Q: The target is the type II RES/Xre toxin-antitoxin system antitoxin from Halopseudomonas sp.

Target sequence: MSDGIKIFEPNHCPPNGVFVYLGLPSRGQALHNAVRNGLDVRVLRDLAVLMDSNIRQVADCLDISRTTLYRRFKLGRFSSKESDAIVRMAEVLEAAVQLFDDDRDQAIRWMRSSIKGLDNKSPLDSLQTNVESQAVIELIHRLEHGVFS

Starting binder: NEELKLEIAILEMEIELFIDFIEGYKEYLEELKRNHAKNRTEETIEEVERAERMYERLQKRLQRKQEELAELKRRLAQ

All structures and binding outcomes here are predictions, with no measurements behind them.

What is the predicted consequence of R50N, in the binder's second helix?

A: Probably no change in engagement. Arginine only grazes target N11; asparagine rests against target P10, while binder Y28 trades its hydrogen bond to target E9 for contact with K6. The starting binder remains the working design.

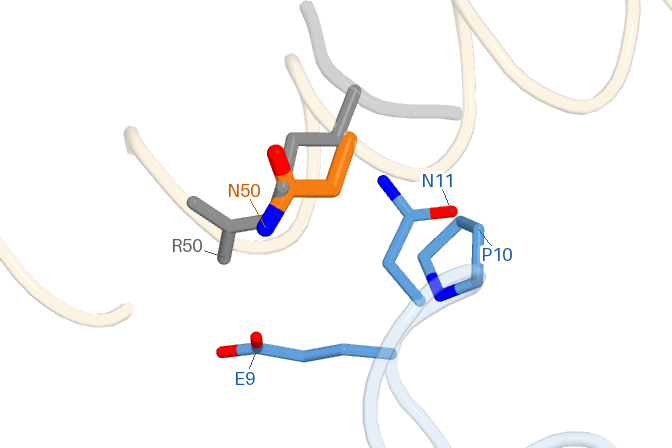
R50N near target E9, P10 and N11, with the old side chain gray, the new one orange and target residues blue. In every panel, a dashed line is a polar contact in that particular model; a bond that most other predictions lack is treated as absent in the text.

Q: Is R61K, in the same helix, predicted to bind more strongly?

A: Yes, it appears to. Lysine keeps the salt bridge to target D52 but loses arginine's hydrogen bond to the target S53 backbone, so the contacts don't explain the gain. R61K joins the working design.

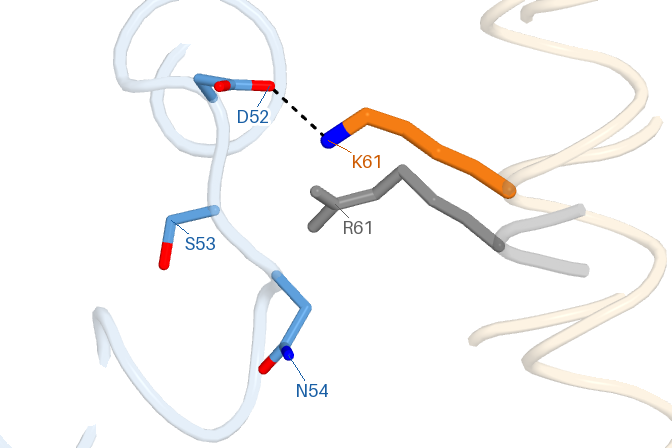
R61K near target D52, S53 and N54.

Q: Do I10V and G24E, in the first helix, make a stronger or weaker binder than the working design?

A: Stronger, by prediction. The smaller valine stays against target R56, R66 and Y70, exchanging F73 for L69. Where glycine had no steady contact, glutamate pairs with target R45, taking over from binder D20. Either swap could be responsible, and both carry forward.

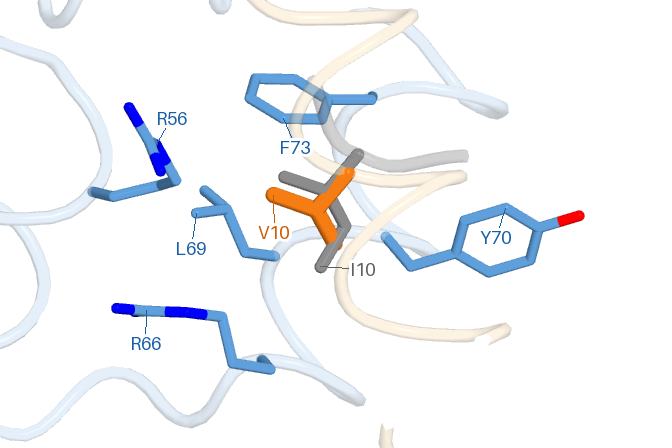
I10V among target R56, R66, L69, Y70 and F73.

Q: What should M13L, in the first helix, do to engagement?

A: Probably nothing. Leucine retains methionine's packing on target Y70 and F73 and loses K74, suggesting that contact is dispensable. Methionine stays.

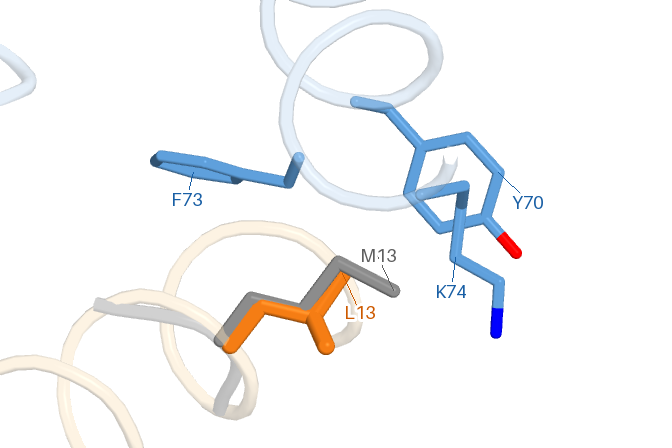
M13L beside target Y70, F73 and K74.

Q: Is E14Y, next door, expected to bind more strongly?

A: No, it appears to bind far more weakly. Glutamate lies against target I55 and engages R56 through both a salt bridge and a backbone hydrogen bond. Bulky, neutral tyrosine cannot pair charges, which may be why the binder moves, putting it against target R142, L143 and G146. Glutamate stays.

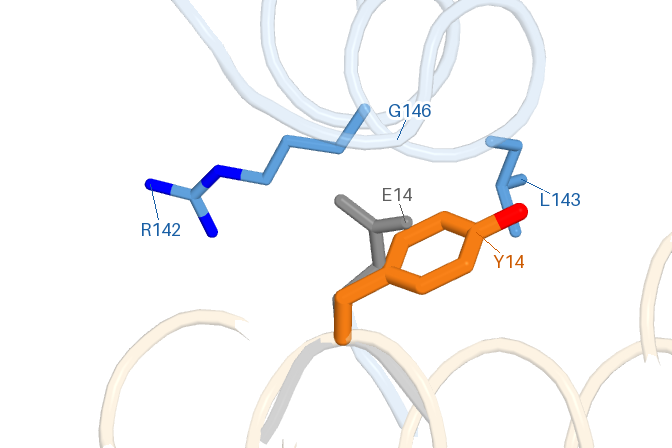
E14Y near target R142, L143 and G146, with the old binder laid onto the new pose.

Q: Is M13H with R50N stronger or weaker?

A: Much weaker, in the prediction. The binder sits differently: histidine leaves methionine's patch and only brushes target R142. Asparagine loses the salt bridge that binder R50 makes with target E9 in the working design. R50N alone was harmless earlier, so histidine or the combination may be responsible. Neither is kept.

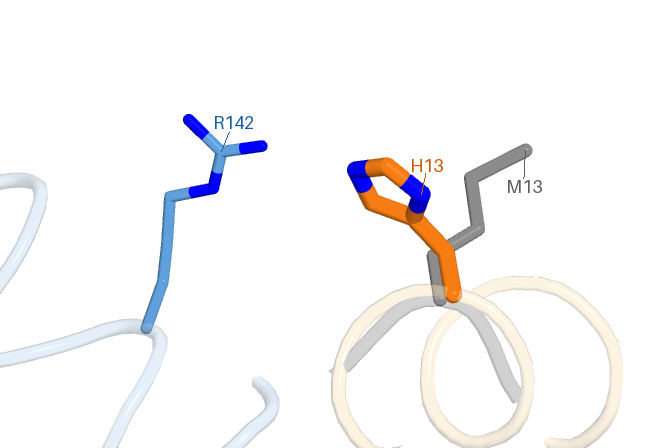
M13H near target R142, with the old binder laid onto the new pose.

Q: What is predicted for M13H with K65Y, a second-helix swap?

A: Probably unchanged engagement. Histidine holds onto target Y70 and F73, though not K74, so it can fit here. Tyrosine removes a positive charge near target R56 and leans on N54, but binder K61 loses its salt bridge. Gains and losses may cancel, and the working design stands.

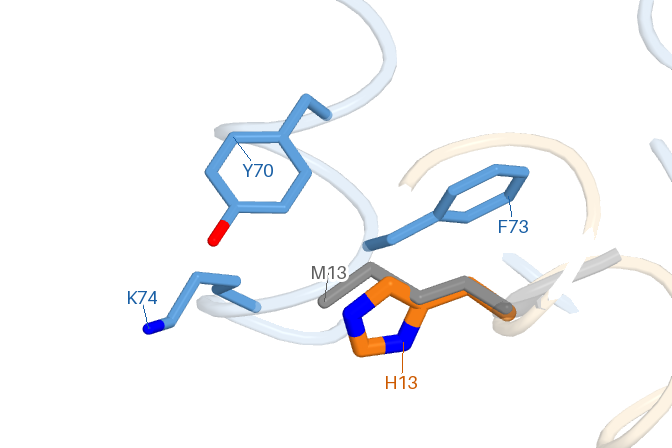
M13H beside target Y70, F73 and K74.

Q: Are L6S and F21M, both in the first helix, predicted to strengthen binding?

A: No, binding appears far weaker. Small, polar serine gives up leucine's packing on target R66, T67 and Y70. Methionine leaves phenylalanine's place against target F8, R45 and V49 for L143 as the pose shifts. Lost hydrophobic packing is a plausible cause, though neither swap is isolated. Both are dropped.

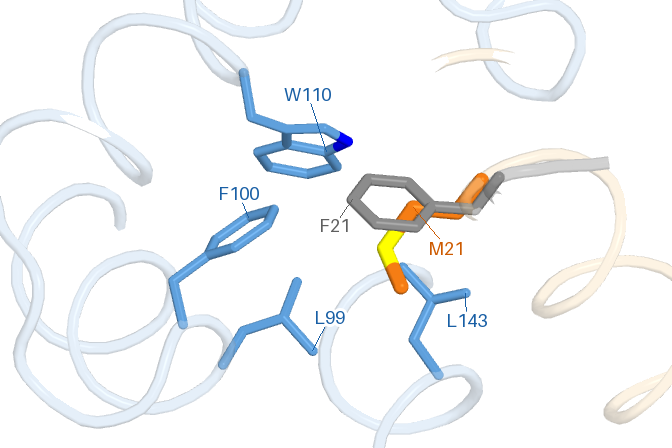
F21M near target L99, F100, W110 and L143, with the old binder laid onto the new pose.

Q: Is first-helix Y25F with R50N stronger or weaker?

A: Neither; it is predicted to be about on par. Phenylalanine meets target F8, where tyrosine had no steady partner, while asparagine gives up the bridge to target E9 and skims P10. That bridge seems nonessential. Neither swap is adopted.

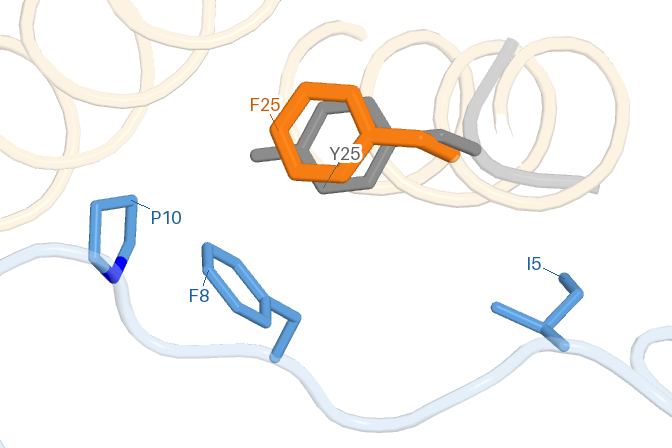
Y25F near target I5, F8 and P10.

Q: How should first-helix L17F with K65A affect engagement?

A: Probably not at all. Phenylalanine keeps leucine's contacts with target V41, R45 and F73 and adds R42, so there seems to be room for a ring. Alanine removes the like charge near target R56. The working design stays as it is.

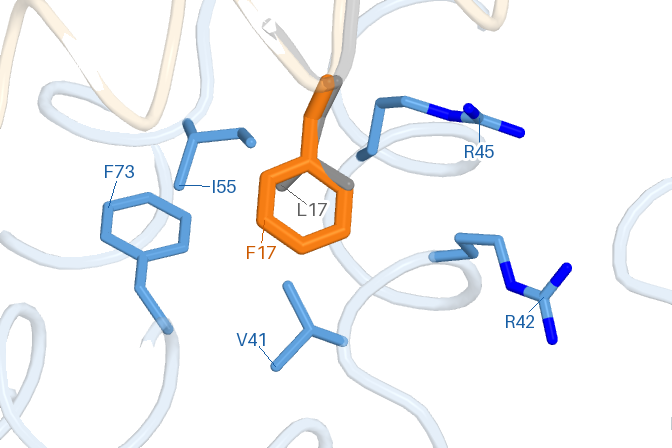
L17F among target V41, R42, R45, I55 and F73.

Q: Is L6I with second-helix R57E predicted to bind more strongly?

A: No, it appears comparable. Isoleucine retains only target R66 from leucine's contacts, so partial hydrophobic packing may suffice. Binder position 57 has no steady partner with either charge. Neither swap carries forward.

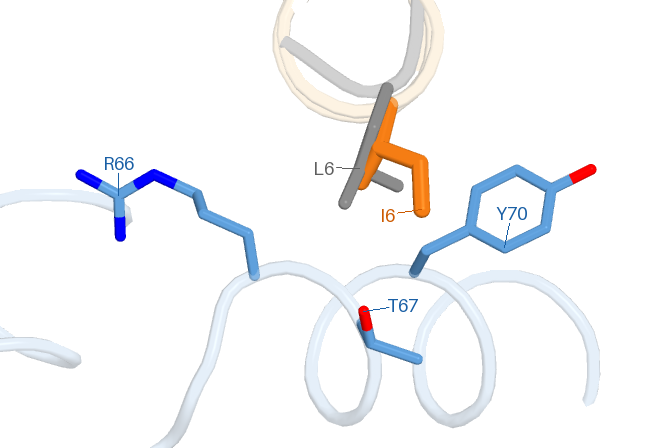
L6I near target R66, T67 and Y70.

Q: Is first-helix E7D with M13E stronger or weaker?

A: About level, by prediction. The shorter aspartate loses the salt bridge to target R66 and scarcely reaches it. Glutamate at binder position 13 still lies on target Y70 and F73 and pairs with K74, perhaps compensating. Both are set aside.

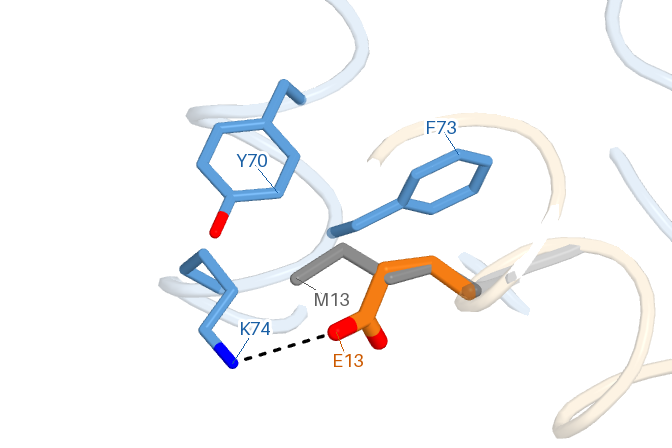
M13E beside target Y70, F73 and K74.

Q: What is the expected consequence of Y28E, further along the first helix?

A: Probably no change. Tyrosine rests on target I5 and K6 and hydrogen-bonds to E9. Glutamate instead bonds to the backbone of target K6 and I7, but approaches the negative D3. This loop seems to accommodate either residue, and tyrosine stays.

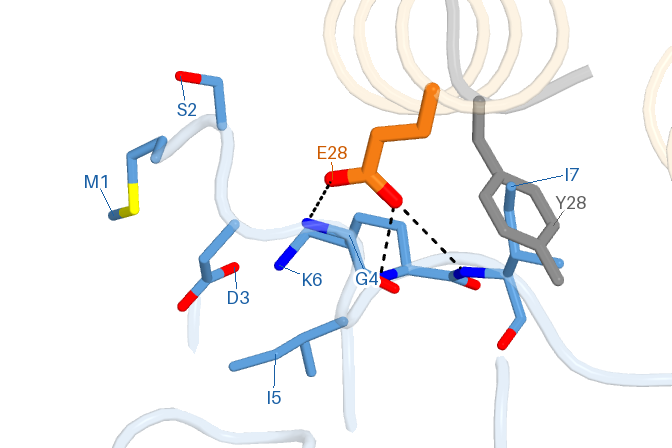
Y28E beside the target stretch from M1 to I7.

Q: Is E7L predicted to bind more strongly?

A: No, far more weakly. The bridge to target R66 disappears, and in a different pose leucine only grazes target V147. Since the aspartate variant coped without that bridge, nearby negative charge may matter more than the exact pairing. Glutamate stays.

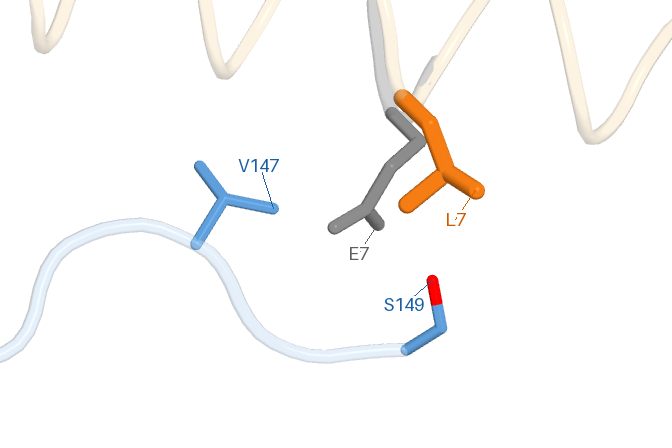
E7L near target V147 and S149, with the old binder laid onto the new pose.

Q: Is first-helix K5R with R57G stronger or weaker?

A: Neither, according to the prediction. These binder positions make no steady target contact before or after, which probably explains the indifference. Neither swap is taken up.

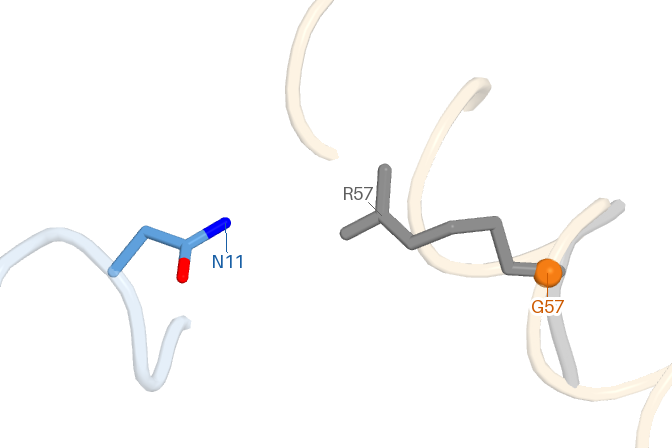
R57G near target N11.

Q: What should E68G, in the second helix, do to engagement?

A: Probably weaken it greatly. Glycine abandons the salt bridge to target R56, and the pose changes. Glycine also tends to loosen helices, so both effects may contribute. Glutamate stays.

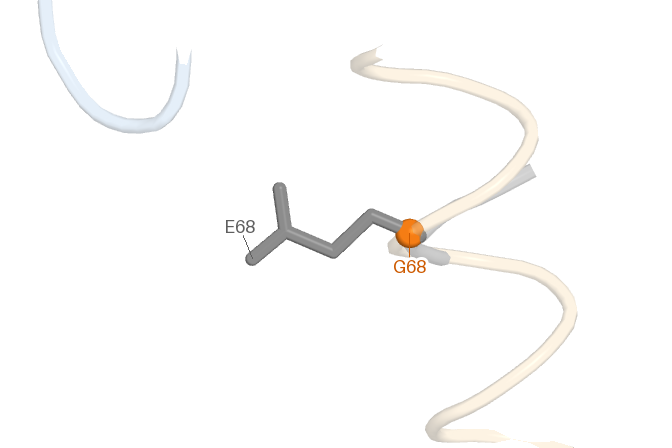
E68G with the old binder laid onto the new pose and no target residue close enough to draw.

Q: Is L17K expected to bind more strongly?

A: No, it appears far weaker, and the variant finds no reliable placement. Leucine nestles against target V41, R45 and F73. Lysine would put a positive charge on a hydrophobic patch beside arginine, a likely mismatch. Leucine stays.

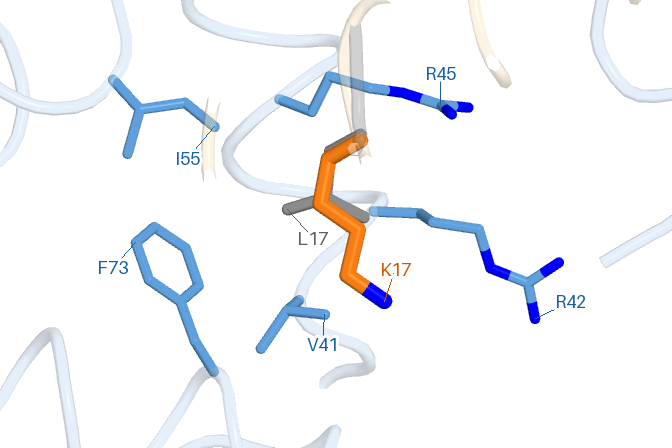
L17K near target V41, R42, R45, I55 and F73, with the variant laid onto the earlier design's pose.

Q: Is F21H with second-helix E47Q stronger or weaker?

A: Much weaker, by prediction. The more polar histidine keeps target R45 and V49 but loses F8, and binder E14's backbone hydrogen bond moves from target R56 to I55. Binder position 47 has no steady contact either way, making F21H the likelier, though unproven, cause. Neither is kept.

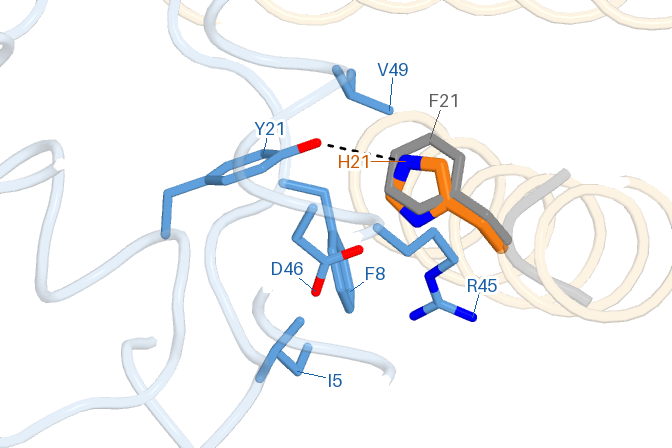
F21H near target I5, F8, Y21, R45, D46 and V49.

Q: Which design is best overall?

A: The working design from step 3, carrying R61K, I10V and G24E. It is predicted to bind far better than the start, with a confidently modelled interface.

Final binder: NEELKLEIAVLEMEIELFIDFIEEYKEYLEELKRNHAKNRTEETIEEVERAERMYERLQKKLQRKQEELAELKRRLAQ

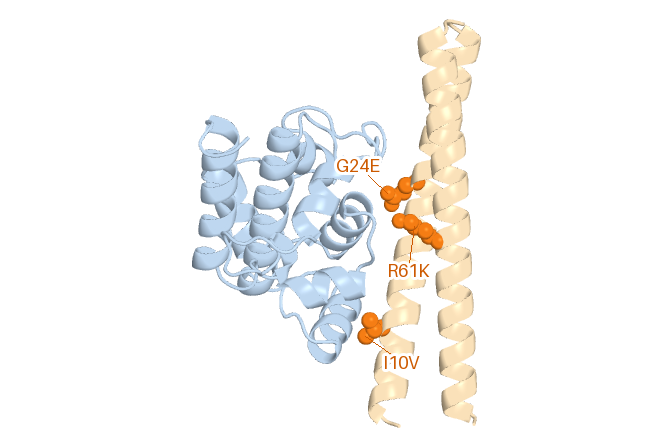
The whole final complex, with the target pale blue, the binder pale orange and side chains that differ from the start as orange spheres.

Q: What does this target want from a binder?

A: The predictions favor a hydrophobic stripe along the first helix, flanked by acids. Binder L6 and V10 lie against target R66 and Y70, L17 against V41 and F73, and F21 against F8 and V49. Isoleucine seems acceptable at 6 and phenylalanine at 17. Binder position 13 covers target Y70 and F73 with varied side chains, though histidine's showing depends on the accompanying swap.

The acids meet target arginines: binder E14 and E68 pair with R56, E7 with R66, and E24 with R45. At binder position 61, facing target D52, lysine is favored over arginine. Binder positions 5, 25, 28, 57 and 65 look permissive.

The predictions argue against replacing the acids at 7, 14 or 68 with the uncharged residues tried, and against positive charge at 17. With less certainty, because those swaps came in pairs, they also discourage serine at 6 and giving up phenylalanine at 21.